Client: The target is a YopX protein domain-containing protein from Eubacteriales.

Target sequence: MSVSGNIPSRKGFYVGDICYVLGDELYHNVWGKWYGYKDGIFKDPKTHLHFAVAGTAYGDGCYLGNDGSEFPVDAGVIGLVPLELVGKYDGLEYGKVVEVPGIAYFKSEGGKFEVELPNGEDLLIDTEG

Starting minibinder: SPFTPEAKALAQRLEDLKADYRENGMTKDLRARLGDALNEAYASPENEEVLERVEAFVREEAQ

The two are predicted to dock like this:
């Protein structure tokens, strides 16, 4: 139904499609093979840090945040990734990055994403339109 | 070098925040205060055990 949770990071966060930033092991073996590419909040067994991911309302596309940010989507998902878990740094340009340590909140329900970031920003991405 | 009363005070603050969570759930104010505790713990290596406890609490209890 919905995904929601609180995620800590010592470095900050990326918001966007996780296919651009997760390395192959975390993406294919952890999220894919172990967790079945499902919506949820999942633990990286190597770091014990968590990331969040949920499907958009219409899969692939380019969605707009309330702050004017654009979110291209190529795996049909948007997520919240602690910067410690980024394995493909060139992909950071495809999402929103906040380099502030703290706790972020992620919620996805019906393709509507709400992300509360530790810099005080509240990001809303309505993929339903 | 002396103990760090700061680490002890921070650990007590974490316990108070956990009690608030149990009473009220995760509110925006509580998330910010837990984040402040995380950042204070992160600022000094002497607080590493408290840092790990804040992170574990957020990941496992206040998910």
């Amino acid at each position: 139904m919905s995904v929601s949770g609180n995620i800590p990071s010592r470095k900050g966060f990326y918001v966007g499609d996780i296919c651009y930033v997760l390395g192959d092991e975390l993406y294919h073996n952890v999220w894919g093979k172990w967790y079945g590419y499902k919506d949820g909040i999942f633990k990286d067994p190597k770091t014990h840090l968590h990331f969040a991911v949920a499907g958009t309302a219409y899969g692939d596309g380019c969605y707009l945040g309330n702050d004017g940010s654009e979110f291209p989507v190529d795996a049909g998902v948007i997520g919240l990734v602690p910067l410690e878990l980024v394995g493909k740094y060139d992909g950071l340009e495809y999402g929103k990055v906040v380099e502030v340590p703290g706790i972020a909140y992620f919620k996805s329900e019906g393709g509507k994403f709400e992300v509360e970031l530790p810099n005080g920003e509240d990001l809303l991405i309505d993929t339903e339109g | 070098s002396p103990f760090t009363p700061e680490a002890k005070a921070l650990a007590q603050r974490l316990e108070d925040l956990k009690a608030d969570y149990r009473e009220n759930g995760m509110t925006k104010d509580l998330r910010a205060r837990l984040g402040d505790a995380l950042n204070e713990a992160y600022a000094s290596p002497e607080n590493e055990e408290v840092l790990e406890r804040v992170e574990a609490f957020v990941r496992e209890e206040a998910q």

Consultant: Every structure and every effect on binding discussed here is a computed prediction, not a measurement.

Client: What does R31T do, in the binder's second helix?

Consultant: It ranks far worse than the starting design, which remains the template. Binder Arg31 hydrogen-bonds to target Asn6, lies against Ile103 and Tyr105, and forms a salt bridge with Glu116. With threonine, the binder cannot be placed reliably. A short, neutral side chain probably lacks both the reach and the charge for that job.

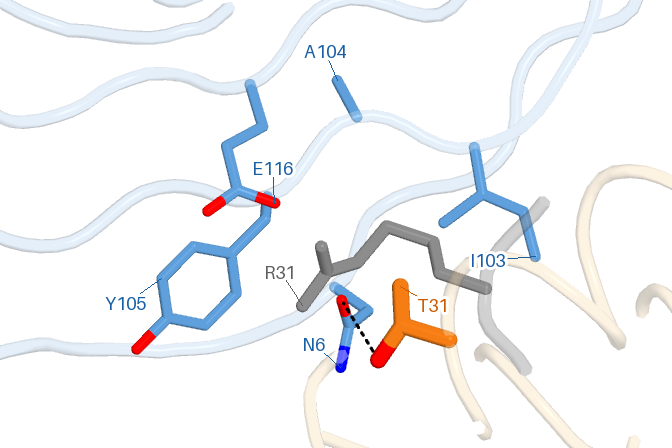
R31T, with the old side chain gray, the new one orange, and target residues including Asn6, Ile103, Tyr105 and Glu116 blue. The close-ups each come from a single predicted structure, whose polar contacts are dashed; the description keeps to bonds found in a majority of the models.

Client: How about L38I in the second helix with R59Y in the third?

Consultant: This candidate ranks better and becomes the template. Binder Ile38 keeps leucine's contact with target Gly102 and adds Ile103. Binder Tyr59 gives up arginine's hydrogen bond to the target's His48 backbone, but keeps Pro8 and His50 and adds Leu49. Elsewhere, binder Leu34 meets target Ile103 and binder Gln63 bonds to the target's Asn6 backbone, while binder Asn39 leaves target Pro101. Broader nonpolar contact may explain the gain, though neither edit can be credited alone.

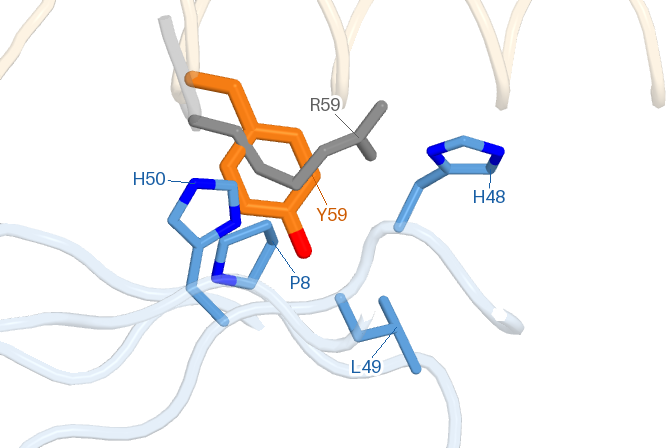
R59Y beside target Pro8, His48, Leu49 and His50.

Client: And L34M, in the second helix?

Consultant: That ranks worse. Leucine and methionine both rest against target Ile103, so the contacts don't explain the drop. Methionine's more flexible chain may cost more to hold in place.

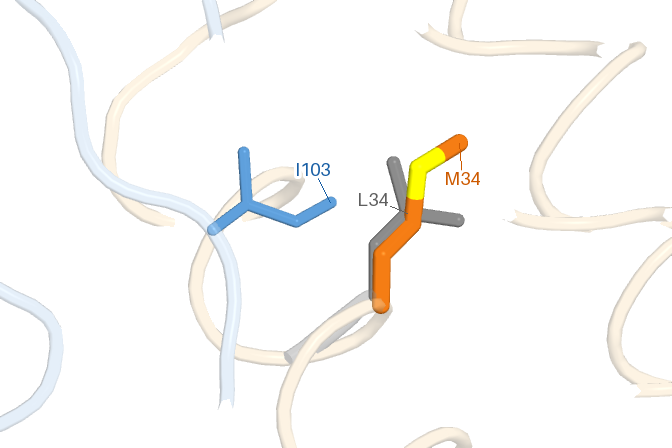
L34M next to target Ile103.

Client: What if L34M comes with A62G, in the binder's tail?

Consultant: The pair also ranks worse than the template. Binder Met34 still meets target Ile103, and Gly62 retains alanine's backbone hydrogen bond to target Asn6, but binder Met26 loses touch with that asparagine. Glycine could loosen the tail, although L34M already lowers the ranking by itself.

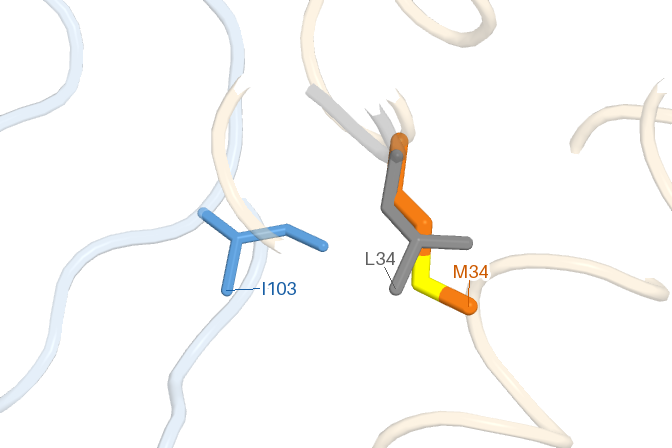
The L34M edit of this pair, with target Ile103.

Client: What happens with E48R and L51N, both in the third helix?

Consultant: The ranking gets worse. In the template, binder Glu48 forms a salt bridge with target Arg10, and binder Leu51 leans on the same arginine. Neither replacement holds a steady contact. The pose shifts too: binder Ile38 and Tyr42 meet target Pro101, while binder Leu34 and Ile38 leave target Ile103. Arg10 plausibly prefers acidic and nonpolar neighbors, and these edits remove both kinds at once.

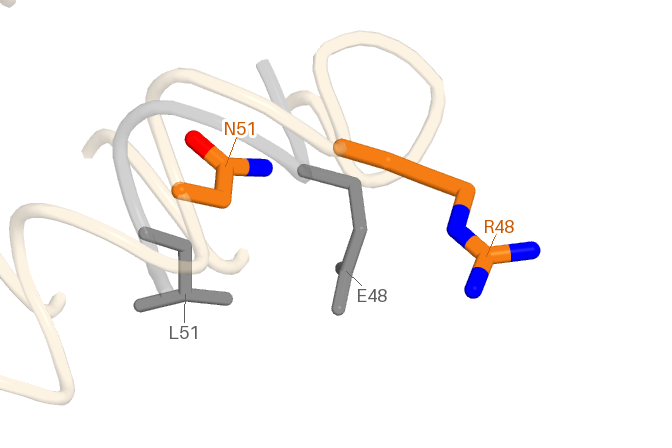
E48R and L51N, with the old binder laid onto the new pose.

Client: How do Y59V and A62V fare together?

Consultant: They rank worse. Binder Val59 reaches target Pro8 and His50 but misses Leu49, which tyrosine covers. Binder Val62 only grazes target Asn6, where alanine makes a backbone hydrogen bond, and binder Gln63 loses its bond there as well. Binder Asn39 regains target Pro101, apparently without making up the difference. Either edit could be responsible.

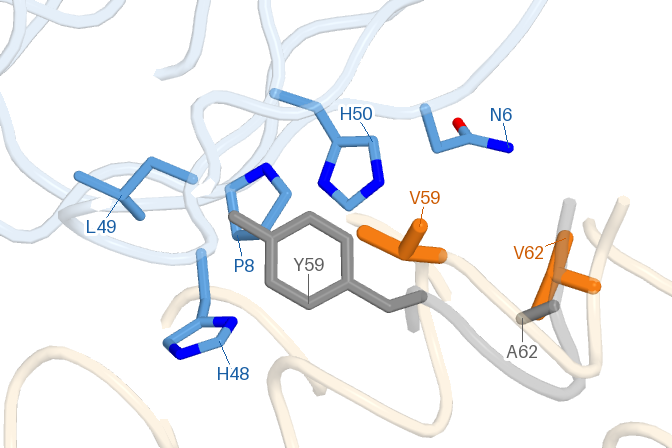
Y59V and A62V with target Asn6, Pro8, Leu49 and His50.

Client: What about G35V in the second helix, plus Q63Y at the binder's end?

Consultant: This candidate ranks far worse. Binder Gly35 sits lightly against target Pro101, Gly102 and Ile103, and binder Gln63 hydrogen-bonds to the target's Asn6 backbone. The edited binder has no dependable placement, so its contacts are unknown. Valine's branching close to the backbone might fit poorly, or tyrosine might disturb the tail.

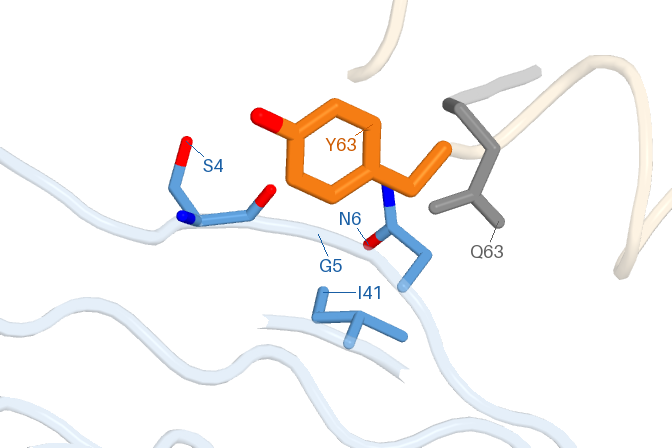
Q63Y laid onto the earlier design's pose, near target Ser4, Gly5, Asn6 and Ile41.

Client: And G35F by itself?

Consultant: It ranks about the same, and the template keeps glycine. The ring makes fuller contact with target Pro101, Gly102 and Ile103 and extends to Ser9 and Arg10. Meanwhile binder Ile38 trades target Gly102 for Pro8, binder Leu34 loses target Ile103, and binder Lys28 no longer lies against target Glu116. There seems to be room for a large side chain, with gains and losses roughly cancelling.

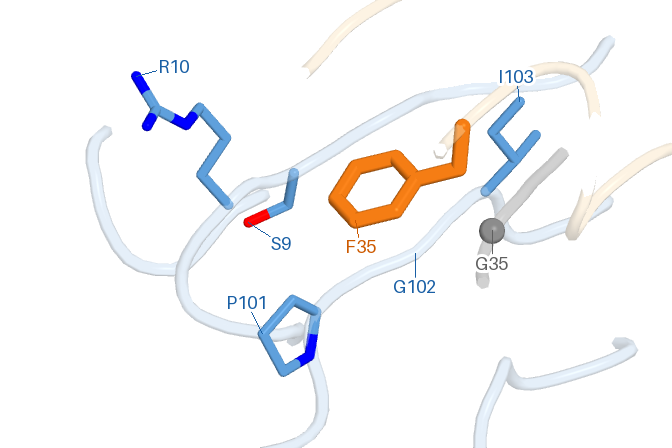
G35F among target Ser9, Arg10, Pro101, Gly102 and Ile103.

Client: What comes of K28E in the second helix with E55A in the third?

Consultant: A far worse ranking. In the template, binder Lys28 lies against target Glu116 and pairs with Asp122, while binder Glu55 touches target Pro8 and pairs with Arg10. The candidate finds no trustworthy pose. Putting an acid beside acids and taking a partner away from Arg10 could both hurt, and their shares can't be separated.

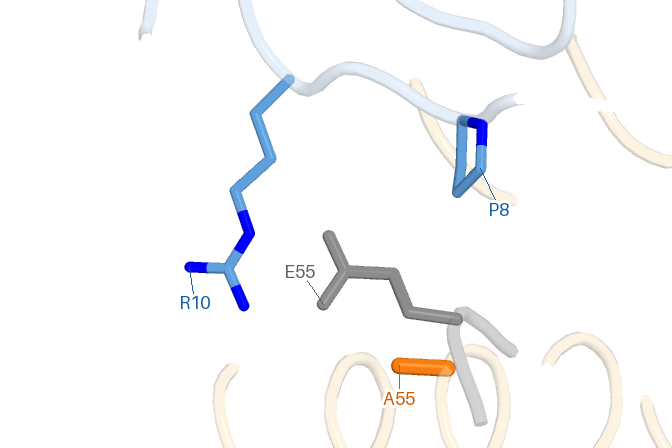
E55A laid onto the earlier design's pose, with target Pro8 and Arg10.

Client: How does Y59F do?

Consultant: It ranks worse. Binder Tyr59 lies across target Pro8, Leu49 and His50, and with phenylalanine the binder's placement becomes uncertain. Only the hydroxyl is removed, which suggests it matters, but the tyrosine shows no hydrogen bond to the target that would explain why.

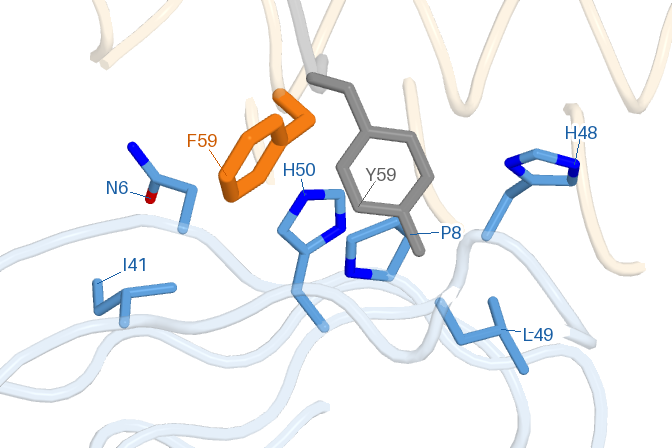
Y59F with nearby target residues, including Pro8, His48, Leu49 and His50.

Client: And Y59K at the same position?

Consultant: Lysine ranks worse too. It keeps target Pro8 but loses Leu49 and His50. A slender, charged chain probably covers this patch of strands less well than tyrosine's broad ring, though the phenylalanine candidate suggests that a ring alone is not enough.

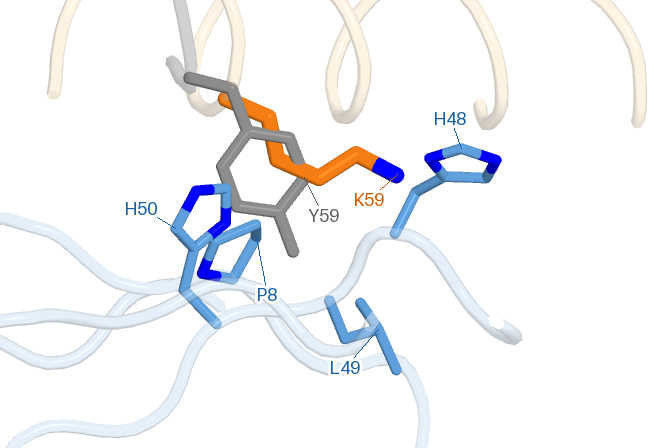
Y59K alongside target Pro8, His48, Leu49 and His50.

Client: What does Q63K do to the ranking?

Consultant: It makes it worse. Binder Gln63 hydrogen-bonds to the backbone of target Asn6, whereas lysine merely brushes that residue. Packing also lapses between binder Lys28, Ile38 and Val58 and target Glu116, Gly102 and Ile103, respectively. The tail's bond may help seat the rest of the binder.

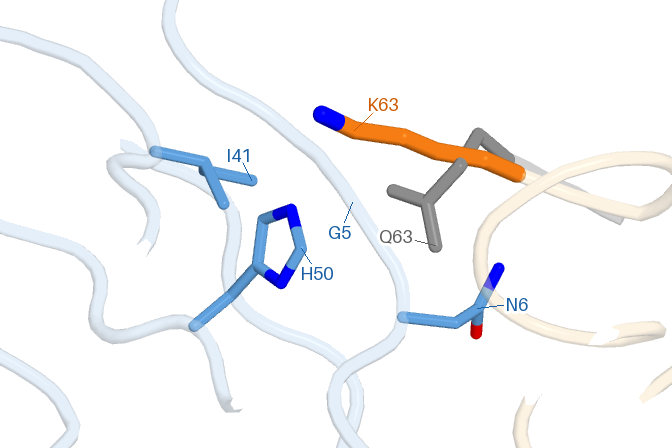
Q63K near target Gly5, Asn6, Ile41 and His50.

Client: What about E48A?

Consultant: The candidate ranks worse. Binder Glu48's salt bridge to target Arg10 disappears, and alanine makes no lasting contact in its place. With no other edit involved, this suggests the acid is useful even though binder Glu55 pairs with the same arginine.

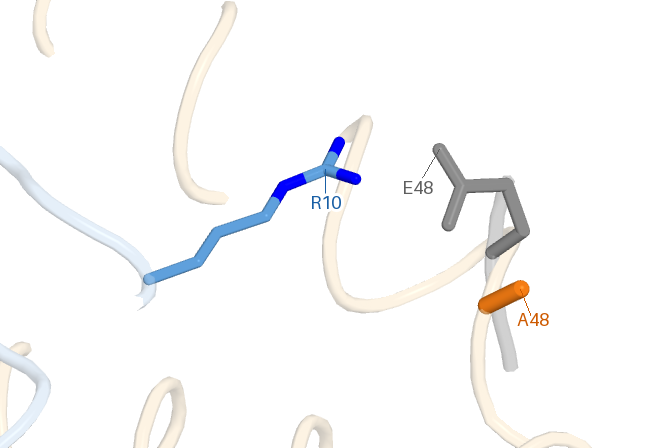
E48A with target Arg10.

Client: And Y42V, in the second helix?

Consultant: That ranks far better and becomes the template. Binder Tyr42 rests against target Arg10. Valine keeps that contact and adds target Pro101, which binder Asn39 now touches again. The smaller nonpolar side chain may let the helix settle closer to the target loop that carries this proline.

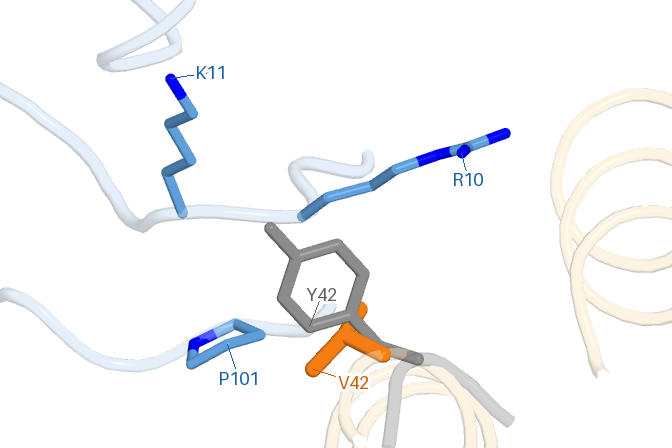
Y42V beside target Arg10, Lys11 and Pro101.

Client: How about A43K in the second helix with E60N in the third?

Consultant: Together they rank better, and both go into the template. Neither position has a steady contact with the target before or after, so the contacts offer no explanation. The more positive overall charge or an effect on the binder's own fold might contribute, but that is conjecture.

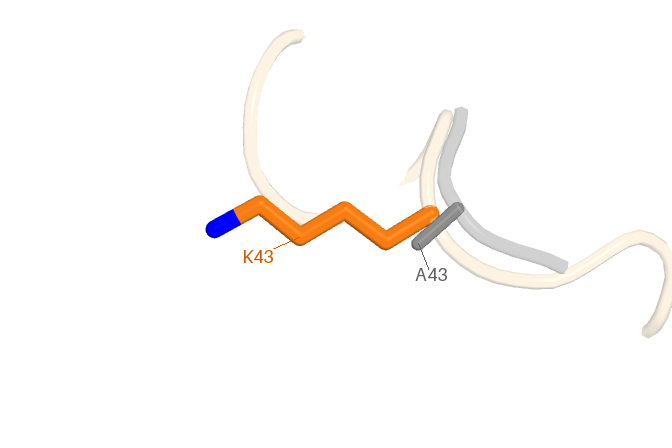
A43K, with no target residue close enough to be drawn.

Client: What happens with N39P, in the second helix?

Consultant: It ranks far worse. Proline still touches target Pro101, as asparagine does, but binder Val42 loses that contact. Binder Ile38 leaves target Ile103 and meets Arg10, while binder Val58 picks up Ile103. Proline cannot donate a helical backbone hydrogen bond, so it probably distorts the helix that presents positions 38 and 42.

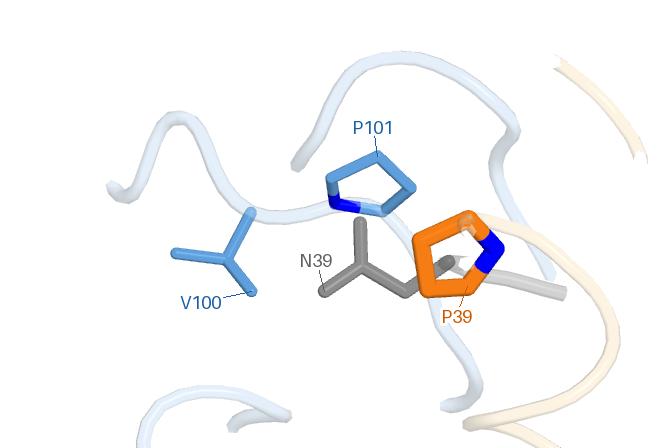
N39P next to target Val100 and Pro101.

Client: And K28E with V58T, in the second and third helices?

Consultant: Far worse is where this pair ranks. Binder Lys28's salt bridge to target Asp122 is gone, and the new glutamate sits close to the target's acidic Glu116 and Asp122. Binder Thr58 keeps valine's contacts with target Asn6 and Pro8. Repulsion is a likely cause and fits both candidates carrying K28E, but that edit never appears alone, and threonine's polarity could also cost something.

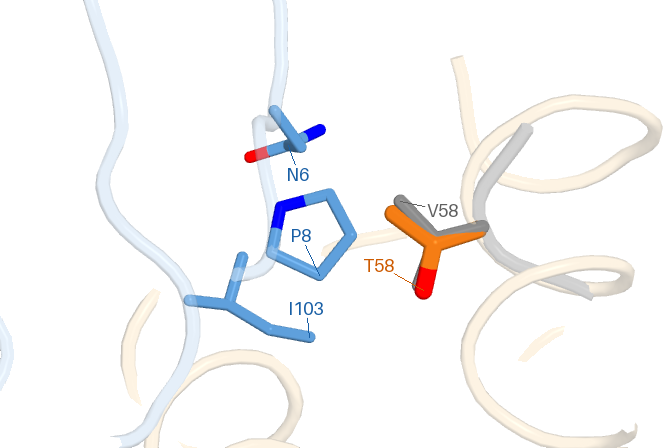
V58T with target Asn6, Pro8 and Ile103.

Client: What does G35P do?

Consultant: It ranks far worse, leaving the template unchanged. Glycine skims target Pro101, Gly102 and Ile103, while the proline candidate has no reliable pose. Since phenylalanine is tolerated here on an earlier template, disruption of the second helix is a likelier reason than bulk.

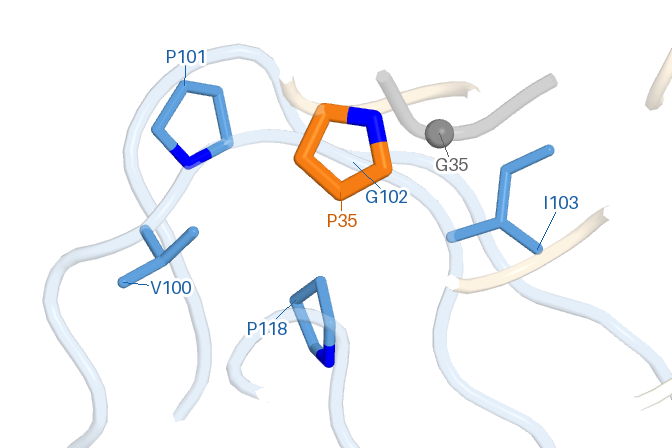
G35P near target Val100, Pro101, Gly102, Ile103 and Pro118.

Client: Which design ranks best overall?

Consultant: The one carrying L38I, Y42V, A43K, R59Y and E60N. It ranks far better than the start, and its interface is predicted with confidence.

Its sequence: SPFTPEAKALAQRLEDLKADYRENGMTKDLRARLGDAINEAVKSPENEEVLERVEAFVYNEAQ

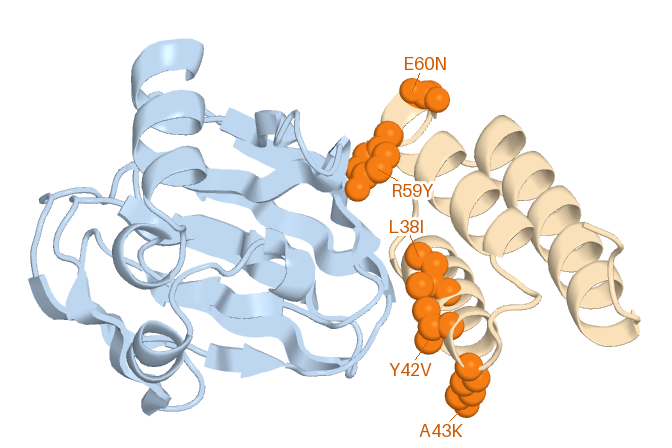
The whole final complex, with the target pale blue, the binder pale orange and the side chains that differ from the start as orange spheres.

Client: So what does this target want from a binder?

Consultant: The predictions favor matched charges around a nonpolar center. Binder Arg31 and Lys28 supply long, positive side chains for target Glu116 and Asp122, with the cleaner evidence for Arg31. Binder Glu48 and Glu55 supply acids for target Arg10, with Leu51 alongside; of these, only position 48 is edited alone.

In the center, they favor binder Leu34, Ile38 and a compact Val42 against the target's Pro101 to Ile103 stretch, and binder Val58 against target Asn6 and Pro8. At binder position 59, tyrosine is preferred for covering target Pro8, Leu49 and His50. The binder's tail does best with Ala62 and Gln63 hydrogen-bonded to target Asn6. Binder Lys43 and Asn60 help as a pair, without steady contacts.

The predictions argue against proline at binder positions 35 and 39, removing or reversing the paired charges, methionine at 34, phenylalanine or lysine at 59, and edits that loosen the tail's bonds. Nor is extra bulk a sure gain in predicted binding: phenylalanine at 35 changes little, while going from tyrosine to valine at 42 brings a large improvement.